# Substitutions at an antibody interface with CspA

The target is the cold shock-like protein CspA from Legionellaceae, and the binder is an antibody Fv. All structures and outcomes described here come from computation, not measurement.

Target sequence: MQTGTVIRFNKIKGYGFISENSTGKEIFVHFSNVQSEGYKELKEGQRVNYVLKQGERGEFATQVSIIL

Starting design: VH: QVQLQESGPGLVKPSETLSLTCTVSGGSISDRRYDWGWIRQPPGKGLEWIGSILGYGFTVYNPSLKSRVTISVDTSKNQFSLKMNSMTAADTAVYYCAREEEEIIRPGGSYSYIFIDYWGQGTLVTVSS VL: QSALTQPPSVSGAPGQRVAISCTGSSANISDDNPVHWYQQLPRTAPKLLIYGGSKRASGVPDRFSGSQSGTSASLVITGLQPEDEADYFCQSLDSITRSDVFGTGTKVTVL

Folding the sequences together gives this model.
């Protein structure tokens, strides 16, 4: 379980990036991996929990949940 | 400077699978500033977005085509590919690969928009017996 | 699939002004979801003309301009030239399906 802060998220296309708190790395996030009801989106500055998963071209965020 | 080149067969039989490859030169397909897409245009008609590959391997598809389309990437060859099953005469079109660029902005409520900045030359695919 | 609506054709004499509309809904055209325009010359691939509603791509003459208001966008060509005879497509994102959508296309004829 990692924590990070949303850097940006295009709500129309449904993807963006999280800055990982421990490393400062930018981590790709797609709306399908966002754990929320309704229209799945993130906003700049939101703090999130997530699980890193290795993809073909690098790591990306899964099981993304907003920390309130 | 970036160039996109489609390759694949120009003729496909009905019910068979189309396979196209786009080779990227002058840039890296792993560059996370960009998404990579496929668009088609039936002869004499308009443009239809097929799907795009985002970030590190995520794909999104036109809902009307989703059930028979797969887009994949081969980073070692700097290529991405389109596979479309169950081809029919209605699928006869020029197929373009494309690069999509994100412009980051900070007006009141908007973060960015995404547009196509480079298109391949296109390849005609005819579906005929 | 949603499409953005464009007139099928417009025409003008050299030196005149033509305008091409692109009409959508709040789901695909808004201040947060601007329209992009592509020029397709005969027998060629499309190329980027206008992005972000009004920004010209590199090398595009300033006689091409884009604007939008509400759920509509417009591409204007002033000082129409014979080489402007082409098909023009608008494009945006559909926020309901999270898909790219293109306009129906407009053929510009130079008389």
């Amino acid at each position: 379980m990692q924590t990070g802060t949303v850097i940006r998220f295009n709500k129309i296309k449904g993807y963006g990036f999280i800055s990982e708190n421990s490393t400062g790395k930018e981590i790709f996030v797609h709306f399908s991996n966002v754990q929320s009801e309704g229209y799945k989106e993130l906003k700049e500055g939101q703090r999130v929990n997530y699980v890193l998963k290795q993809g073909e071209r690098g790591e990306f965020a899964t099981q993304v949940s907003i920390i309130l | 400077q970036v160039q996109l080149q489609e390759s694949g067969p120009g003729l496909v039989k009905p019910s068979e699978t189309l396979s196209l490859t786009c080779t990227v030169s002058g840039g890296s397909i792993s560059d996370r500033r960009y998404d990579w897409g496929w668009i088609r245009q039936p002869p004499g008609k308009g443009l239809e977005w097929i799907g795009s590959i985002l970030g590190y391997g995520f794909t999104v598809y036109n809902p009307s085509l989703k059930s028979r389309v797969t887009i994949s990437v081969d980073t070692s060859k700097n290529q991405f590919s389109l596979k479309m099953n169950s081809m029919t005469a209605a699928d006869t079109a020029v197929y373009y690969c494309a690069r999509e660029e994100e412009e980051i902005i900070r007006p009141g409520g908007s973060y960015s928009y995404i547009f196509i900045d480079y298109w391949g030359q296109g390849t005609l695919v005819t579906v005929s017996s | 699939q949603s499409a953005l609506t464009q007139p099928p054709s417009v025409s003008g004499a050299p030196g005149q002004r033509v305008a091409i509309s692109c009409t959508g809904s709040s789901a695909n055209i808004s201040d947060d979801n601007p329209v992009h325009w592509y020029q397709q010359l005969p027998r060629t691939a499309p190329k980027l003309l206008i992005y972000g509603g009004s920004k010209r791509a590199s090398g595009v003459p300033d006689r091409f301009s884009g604007s939008q208001s509400g759920t509509s966008a417009s591409l204007v060509i002033t000082g129409l030239q014979p080489e402007d005879e082409a098909d023009y497509f608008c494009q945006s994102l559909d926020s309901i399906t999270r898909s790219d959508v293109f306009g129906t296309g407009t053929k510009v004829t130079v008389l």

Numbering is sequential along each chain and follows no antibody scheme. In the starting design, the heavy chain covers a strand face bearing target Y15, F17, F28, H30 and F60, and also contacts target R57. The light chain meets the target loops around I12 and Y39. Acidic binder residues form salt bridges with target R8, K11 and K13. Each trial modifies the current lead, initially the starting design, and is compared with it.

## Heavy-chain loops on the strand face

Trial 1 combines heavy-chain D35S and S112A. D35 packs against and hydrogen-bonds to target Y15, while S112 bonds to target N10 through both backbone and side chain. Should the binder carry this pair, its predicted affinity holds steady, and the lead is unchanged. S35 only grazes Y15, and A112 keeps the backbone bond. Neither side-chain hydrogen bond appears essential.

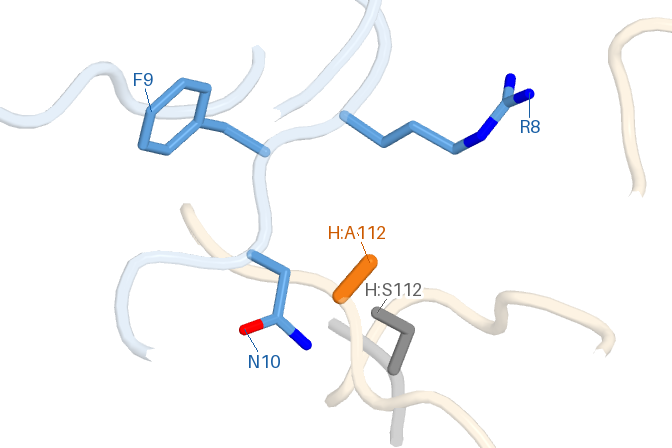
Heavy-chain S112A near target R8, F9 and N10, with the old side chain gray, the new one orange and target residues blue. Only one of the repeated predictions is pictured each time, with dashes for its possible hydrogen bonds; the text goes by what most predictions agree on, which may be fewer bonds.

Trial 2 makes heavy-chain F58I in CDR-H2, where the phenylalanine rests on target F28, H30 and F60. The edited binder is predicted to bind about as strongly, so F58 stays. Isoleucine reaches the same residues, suggesting that this aromatic patch accepts a nonpolar partner without a ring.

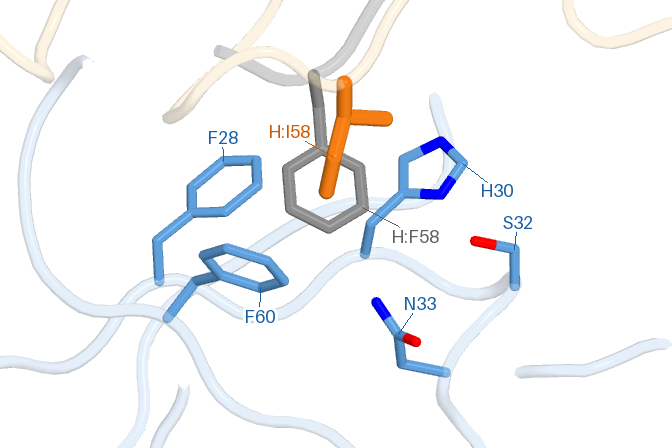
Heavy-chain F58I beside target F28, H30 and F60.

Trial 3 introduces heavy-chain S30D at a CDR-H1 serine that lightly brushes target R57. The variant gives predicted parity and is not retained. The aspartate forms a salt bridge with R57, but an exposed ion pair may return little more than it costs to strip water from the charges.

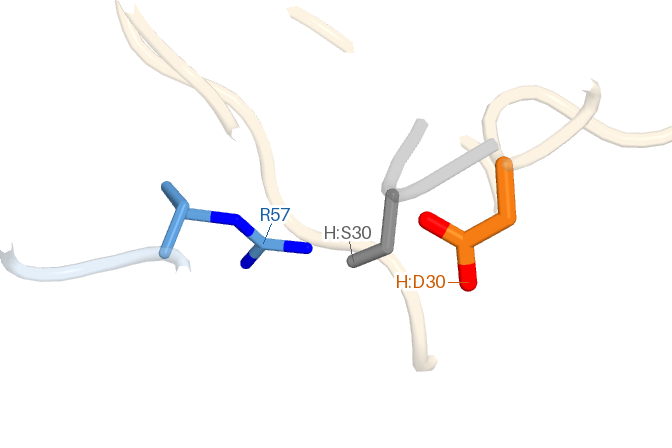
Heavy-chain S30D next to target R57.

Trial 4 pairs heavy-chain I29L and R106T. The backbone of I29 hydrogen-bonds to target R57, and R106 in CDR-H3 has no consistent contact. With both applied, predicted binding is maintained, and neither is adopted. L29 preserves the bond, which needs no particular side chain, and T106 also stays clear of the target.

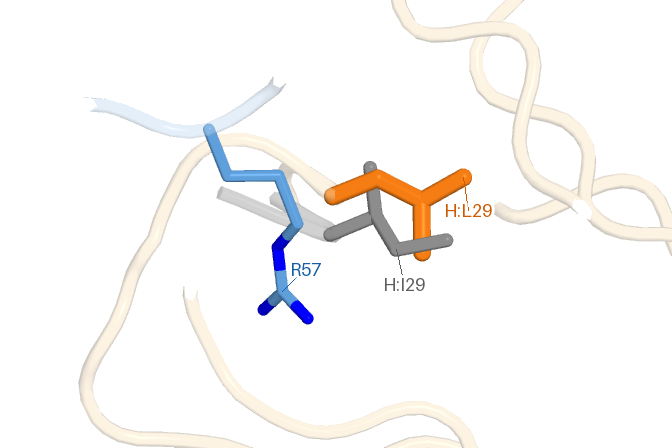
Heavy-chain I29L near target R57.

Trial 5 tests heavy-chain V60I and R106N. V60 makes marginal contact with target H30, while R106 has no regular partner. The computed effect on binding is neutral, leaving the lead as it is. I60 packs against target K13, N106 remains unengaged, and heavy-chain L54 loses its backbone bond to target R57. These small changes may cancel.

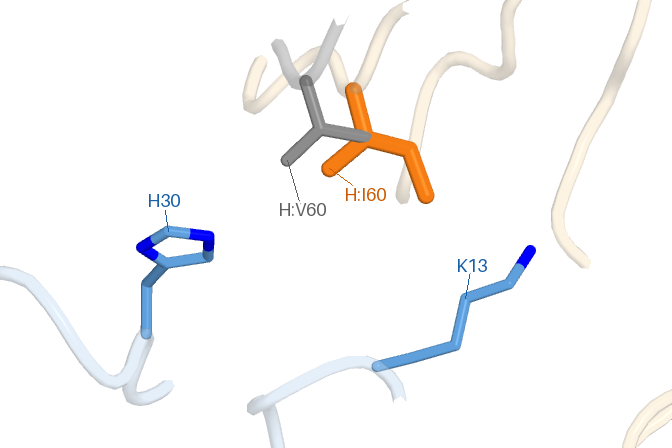
Heavy-chain V60I with target K13 and H30.

Trial 6 makes heavy-chain R33Y, replacing a CDR-H1 arginine that has no stable contact with the target. The expected effect is stronger binding, and this variant becomes the current lead. The tyrosine packs against target R8 and F17 and hydrogen-bonds to target E26. Its ring and hydroxyl probably suit this mixed aromatic and polar site, and removing a positive charge near R8 may also help.

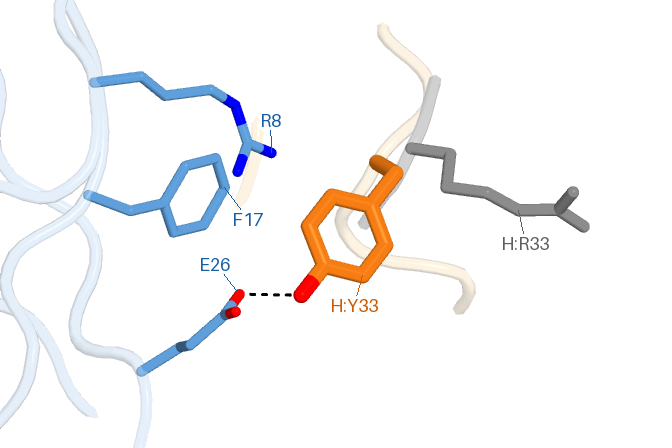
Heavy-chain R33Y among target R8, F17 and E26.

## CDR-H2 and CDR-L3

Trial 7 combines heavy-chain G57E with light-chain S99V. The glycine only skims target E56 and R57, and the serine has no lasting contact. Should the binder carry both, its predicted affinity rises, and both enter the lead. Heavy-chain E57 packs against target F28 and bonds through its backbone to target R57, while V99 stays off the target. The glutamate may fill space that glycine leaves empty, although the pair's effects cannot be separated.

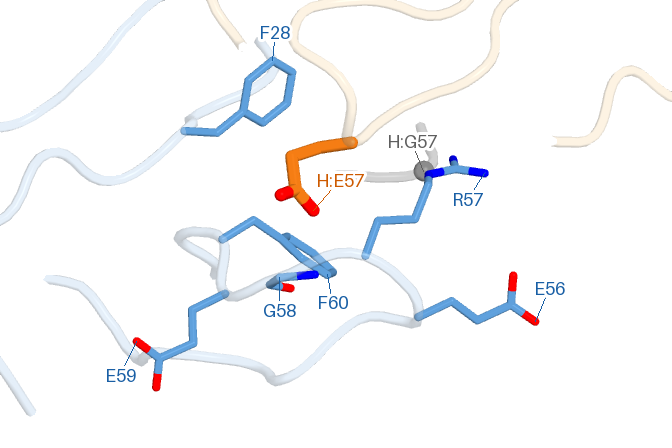
Heavy-chain G57E near target F28, E56 and R57.

Trial 8 brings together heavy-chain F58H and light-chain S95N. F58 lies against target F28 and H30, while S95 touches target I12 and makes a backbone bond to target Y39. This binder is predicted to bind far less strongly and is set aside. H58 hydrogen-bonds to H30 but leaves F28, as do heavy-chain L54 and E57. N95 keeps I12 but loses the Y39 bond. Uncovering F28 is a plausible cause, though either substitution could be responsible.

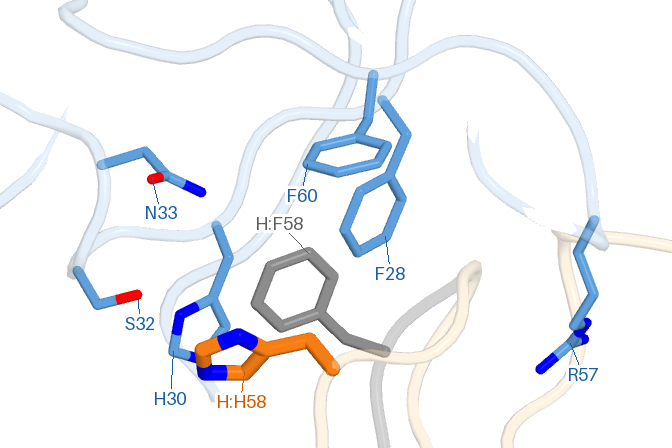
Heavy-chain F58H beside target F28, H30 and F60.

Trial 9 makes light-chain R98F. This CDR-L3 arginine lies against target I12, F31 and Y39 and hydrogen-bonds to Y39 and the backbone of target K40. The variant gives a large predicted loss, so R98 stays. The complex cannot be placed with confidence, leaving no new contacts to interpret. A rigid, bulky ring may fit poorly where a flexible side chain lay between the target loops.

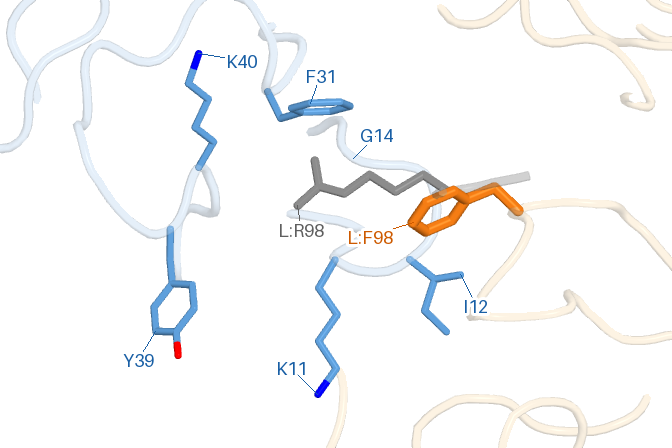
Light-chain R98F with target I12, F31, Y39 and K40.

Trial 10 pairs heavy-chain Y56F with light-chain L93T. Y56 engages target R57 through packing and a backbone bond, and L93 contacts target I12 and K13. With these applied, predicted binding is enhanced, and the pair is carried forward. Both new residues keep those contacts, while light-chain R98 gains backbone partners in target K11 and I12 and packs against K13. The smaller threonine may let this loop settle closer, but neither substitution is tested alone.

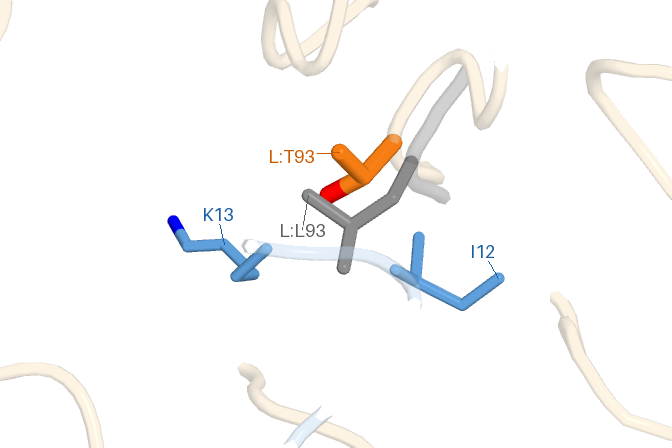
Light-chain L93T against target I12 and K13.

Trial 11 combines heavy-chain F58W and light-chain R98T. F58 contacts target F28 and H30, and R98 spans target K11 to G14, F31, Y39 and K40. The computed effect on binding is neutral, and the lead is unchanged. W58 adds packing with target F60 and a hydrogen bond to H30, whereas T98 touches only K13. The tryptophan may offset the lost arginine contacts, or those contacts may matter less than their extent suggests. Either way, arginine is not strictly required.

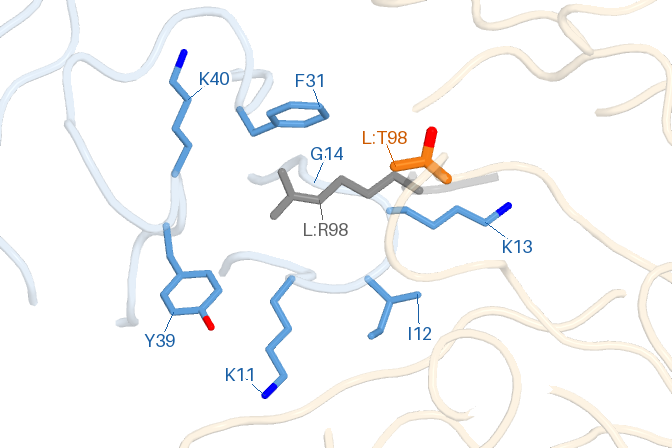
Light-chain R98T near target K13, F31 and Y39.

## CDR-H3 and the aromatic patch

Trial 12 makes heavy-chain S112N, at the serine whose backbone and side chain both bond to target N10. The expected binding is neither stronger nor weaker, so S112 remains. Like alanine earlier, asparagine keeps only the backbone bond, suggesting that side-chain identity matters little here. Nearby CDR-H3 backbone gains bonds to target F9, while light-chain D32 loses its salt bridge with target K11.

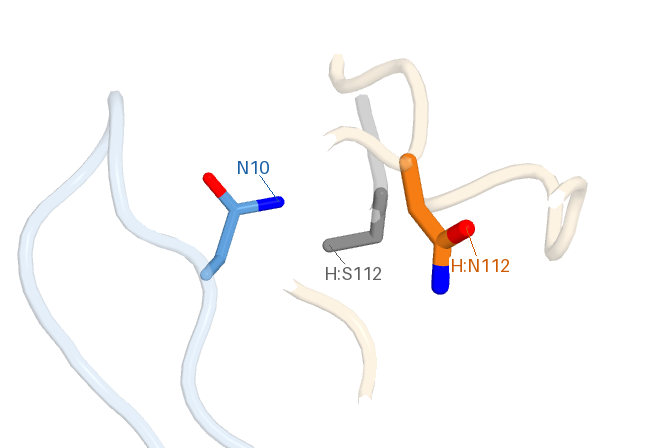
Heavy-chain S112N beside target N10.

Trial 13 changes adjacent residues with heavy-chain F56I and E57F. Both original residues make backbone bonds to target R57; F56 also packs against it, and E57 against target F28. Should the binder carry this pair, its predicted affinity falls, and the pair is dropped. I56 still touches R57, and F57 contacts target F28, R57 and G58, but both backbone bonds disappear. The added nonpolar contact apparently does not make up for them.

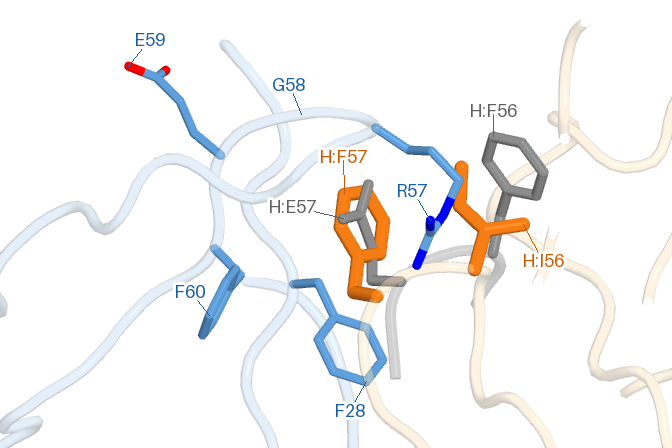
Heavy-chain F56I and E57F near target F28, R57 and G58.

Trial 14 tests heavy-chain F58M and Y111K. F58 sits on target F28 and H30, while Y111, initially against target E44, has no persistent contact in the current lead. This binder is predicted to bind more strongly and becomes the lead. M58 keeps the same partners, K111 makes no regular contact, and light-chain R98 loses some of its own. The contacts do not explain the gain. Flexible methionine may fit the patch better, but a contribution from the lysine cannot be excluded.

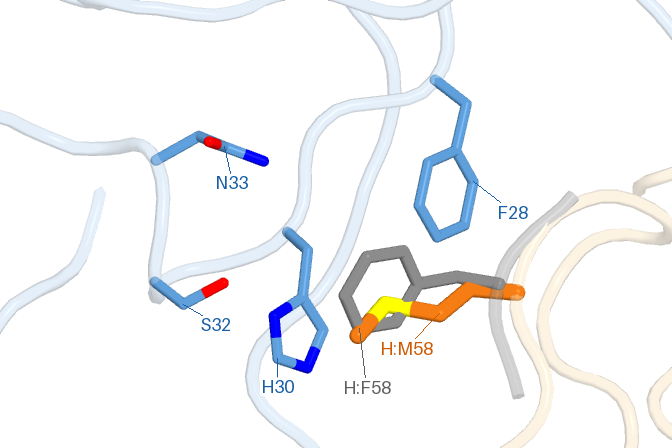
Heavy-chain F58M against target F28 and H30.

Trial 15 combines heavy-chain R32N and L54Q. R32 packs against target F17 and bonds to the backbone of target E26, while L54 covers target Y15 and F28. The variant gives a large predicted loss and is not kept. N32 scarcely reaches F17. Q54 retains Y15 and bonds to target H30 but leaves F28, as does heavy-chain E57. Polar amides probably cover these rings poorly, although the cost cannot be assigned to either one.

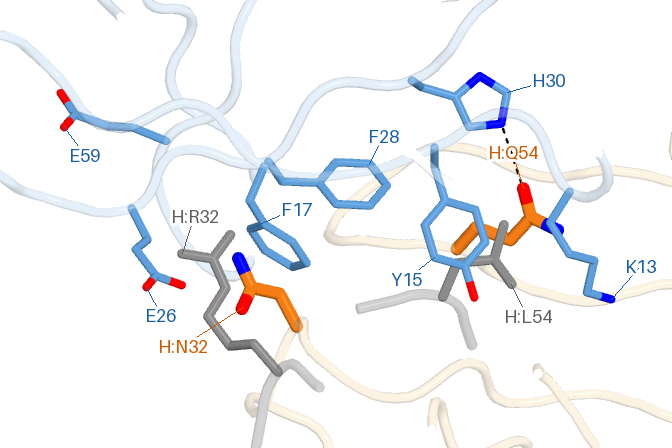
Heavy-chain R32N and L54Q over target Y15, F17, E26, F28 and H30.

Trial 16 pairs heavy-chain R32T with the reversion F56Y. R32 contacts target F17 and E26, and F56 holds target R57. With both applied, predicted binding is reduced, and the lead stands. T32 keeps F17 and bonds to target R8, while Y56 preserves its R57 contacts. However, both T32 and heavy-chain Y33 lack bonds to E26, and heavy-chain E57 loses its bond to R57. Arginine's reach may matter, though the restored hydroxyl at position 56 could also contribute.

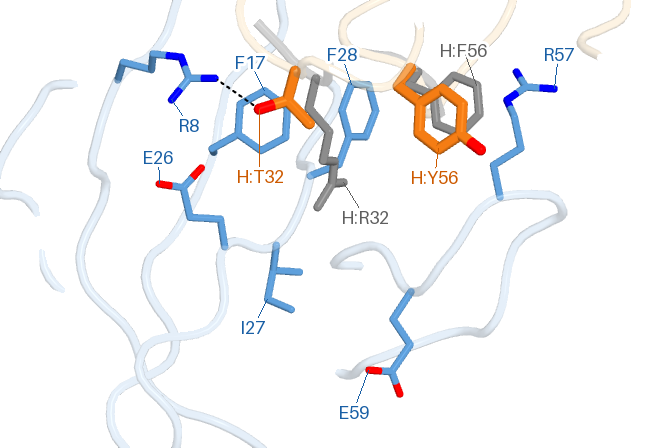
Heavy-chain R32T and F56Y with target R8, F17, E26 and R57.

## CDR-H3 and the basic loop

Trial 17 combines heavy-chain I114R and light-chain D100E. I114 packs against target N10, K13 and Y15, and D100 forms a salt bridge with K13. The computed effect on binding is strongly negative, so neither is adopted. The binder shifts on the target, and neither new residue holds a contact. Arginine beside K13 may be repelled, and the longer glutamate may misplace its charge; the two effects are not separated.

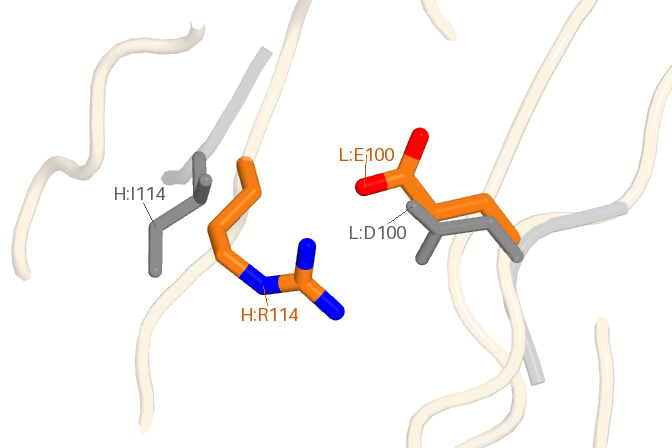
Heavy-chain I114R and light-chain D100E, with the old binder laid onto the new pose and no target residue close enough to draw.

Trial 18 makes heavy-chain I116D, at a CDR-H3 residue with no sustained target contact. The expected effect is much weaker binding, and I116 stays. The aspartate does not engage the target either, yet heavy-chain Y33 loses its bond to target E26, and heavy-chain S112 its backbone bond to target N10. The cause is probably indirect: isoleucine may support the loop from within, where a charge would be disruptive.

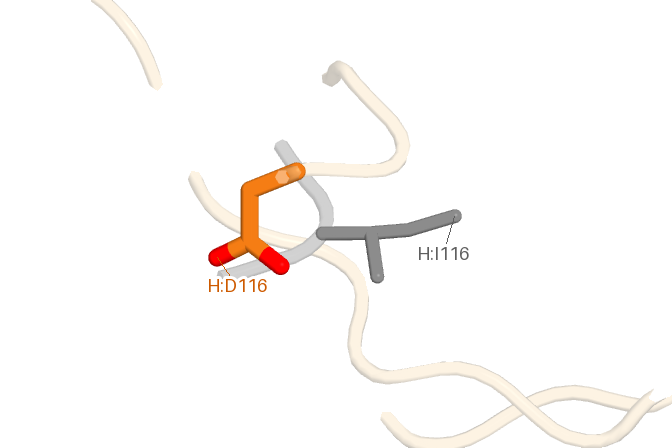
Heavy-chain I116D, with no target residue close enough to draw.

## The complete interface

The best design is the lead from trial 14. It carries heavy-chain R33Y, Y56F, G57E, F58M and Y111K, with light-chain L93T and S99V. Its interface is modelled with confidence, and its predicted binding is far stronger than that of the starting design.

Final design: VH: QVQLQESGPGLVKPSETLSLTCTVSGGSISDRYYDWGWIRQPPGKGLEWIGSILGFEMTVYNPSLKSRVTISVDTSKNQFSLKMNSMTAADTAVYYCAREEEEIIRPGGSKSYIFIDYWGQGTLVTVSS VL: QSALTQPPSVSGAPGQRVAISCTGSSANISDDNPVHWYQQLPRTAPKLLIYGGSKRASGVPDRFSGSQSGTSASLVITGLQPEDEADYFCQSTDSITRVDVFGTGTKVTVL

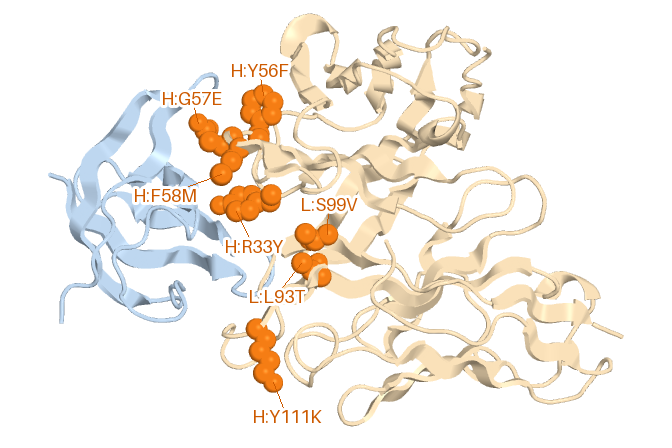
The final complex, with the target pale blue, the binder pale orange and side chains that differ from the start as orange spheres.

The predictions favor covering the target's aromatic face with nonpolar surface. Heavy-chain Y33, the clearest individual gain, meets target R8, F17 and E26 alongside the long heavy-chain R32. Heavy-chain L54, E57 and M58 cover target F28, with position 58 accepting several hydrophobic side chains. Heavy-chain F56 and E57 hold target R57 through backbone bonds.

Around the basic loop, the favored design places hydrophobic heavy-chain I114 against target K13 and Y15, and compact light-chain T93 against target I12. Heavy-chain E100 and light-chain D100 pair with K13, heavy-chain E102 with target R8, and light-chain D32 with target K11, though these salt bridges are not tested singly.

The predictions disfavor phenylalanine at light-chain 98 and aspartate at heavy-chain 116. Less certainly, because the evidence comes from paired substitutions, they argue against shortening heavy-chain R32, trading F28 packing for polar contacts, and putting a positive charge beside K13. An added salt bridge at the rim brings no predicted benefit on its own, whereas a residue away from the interface can matter greatly.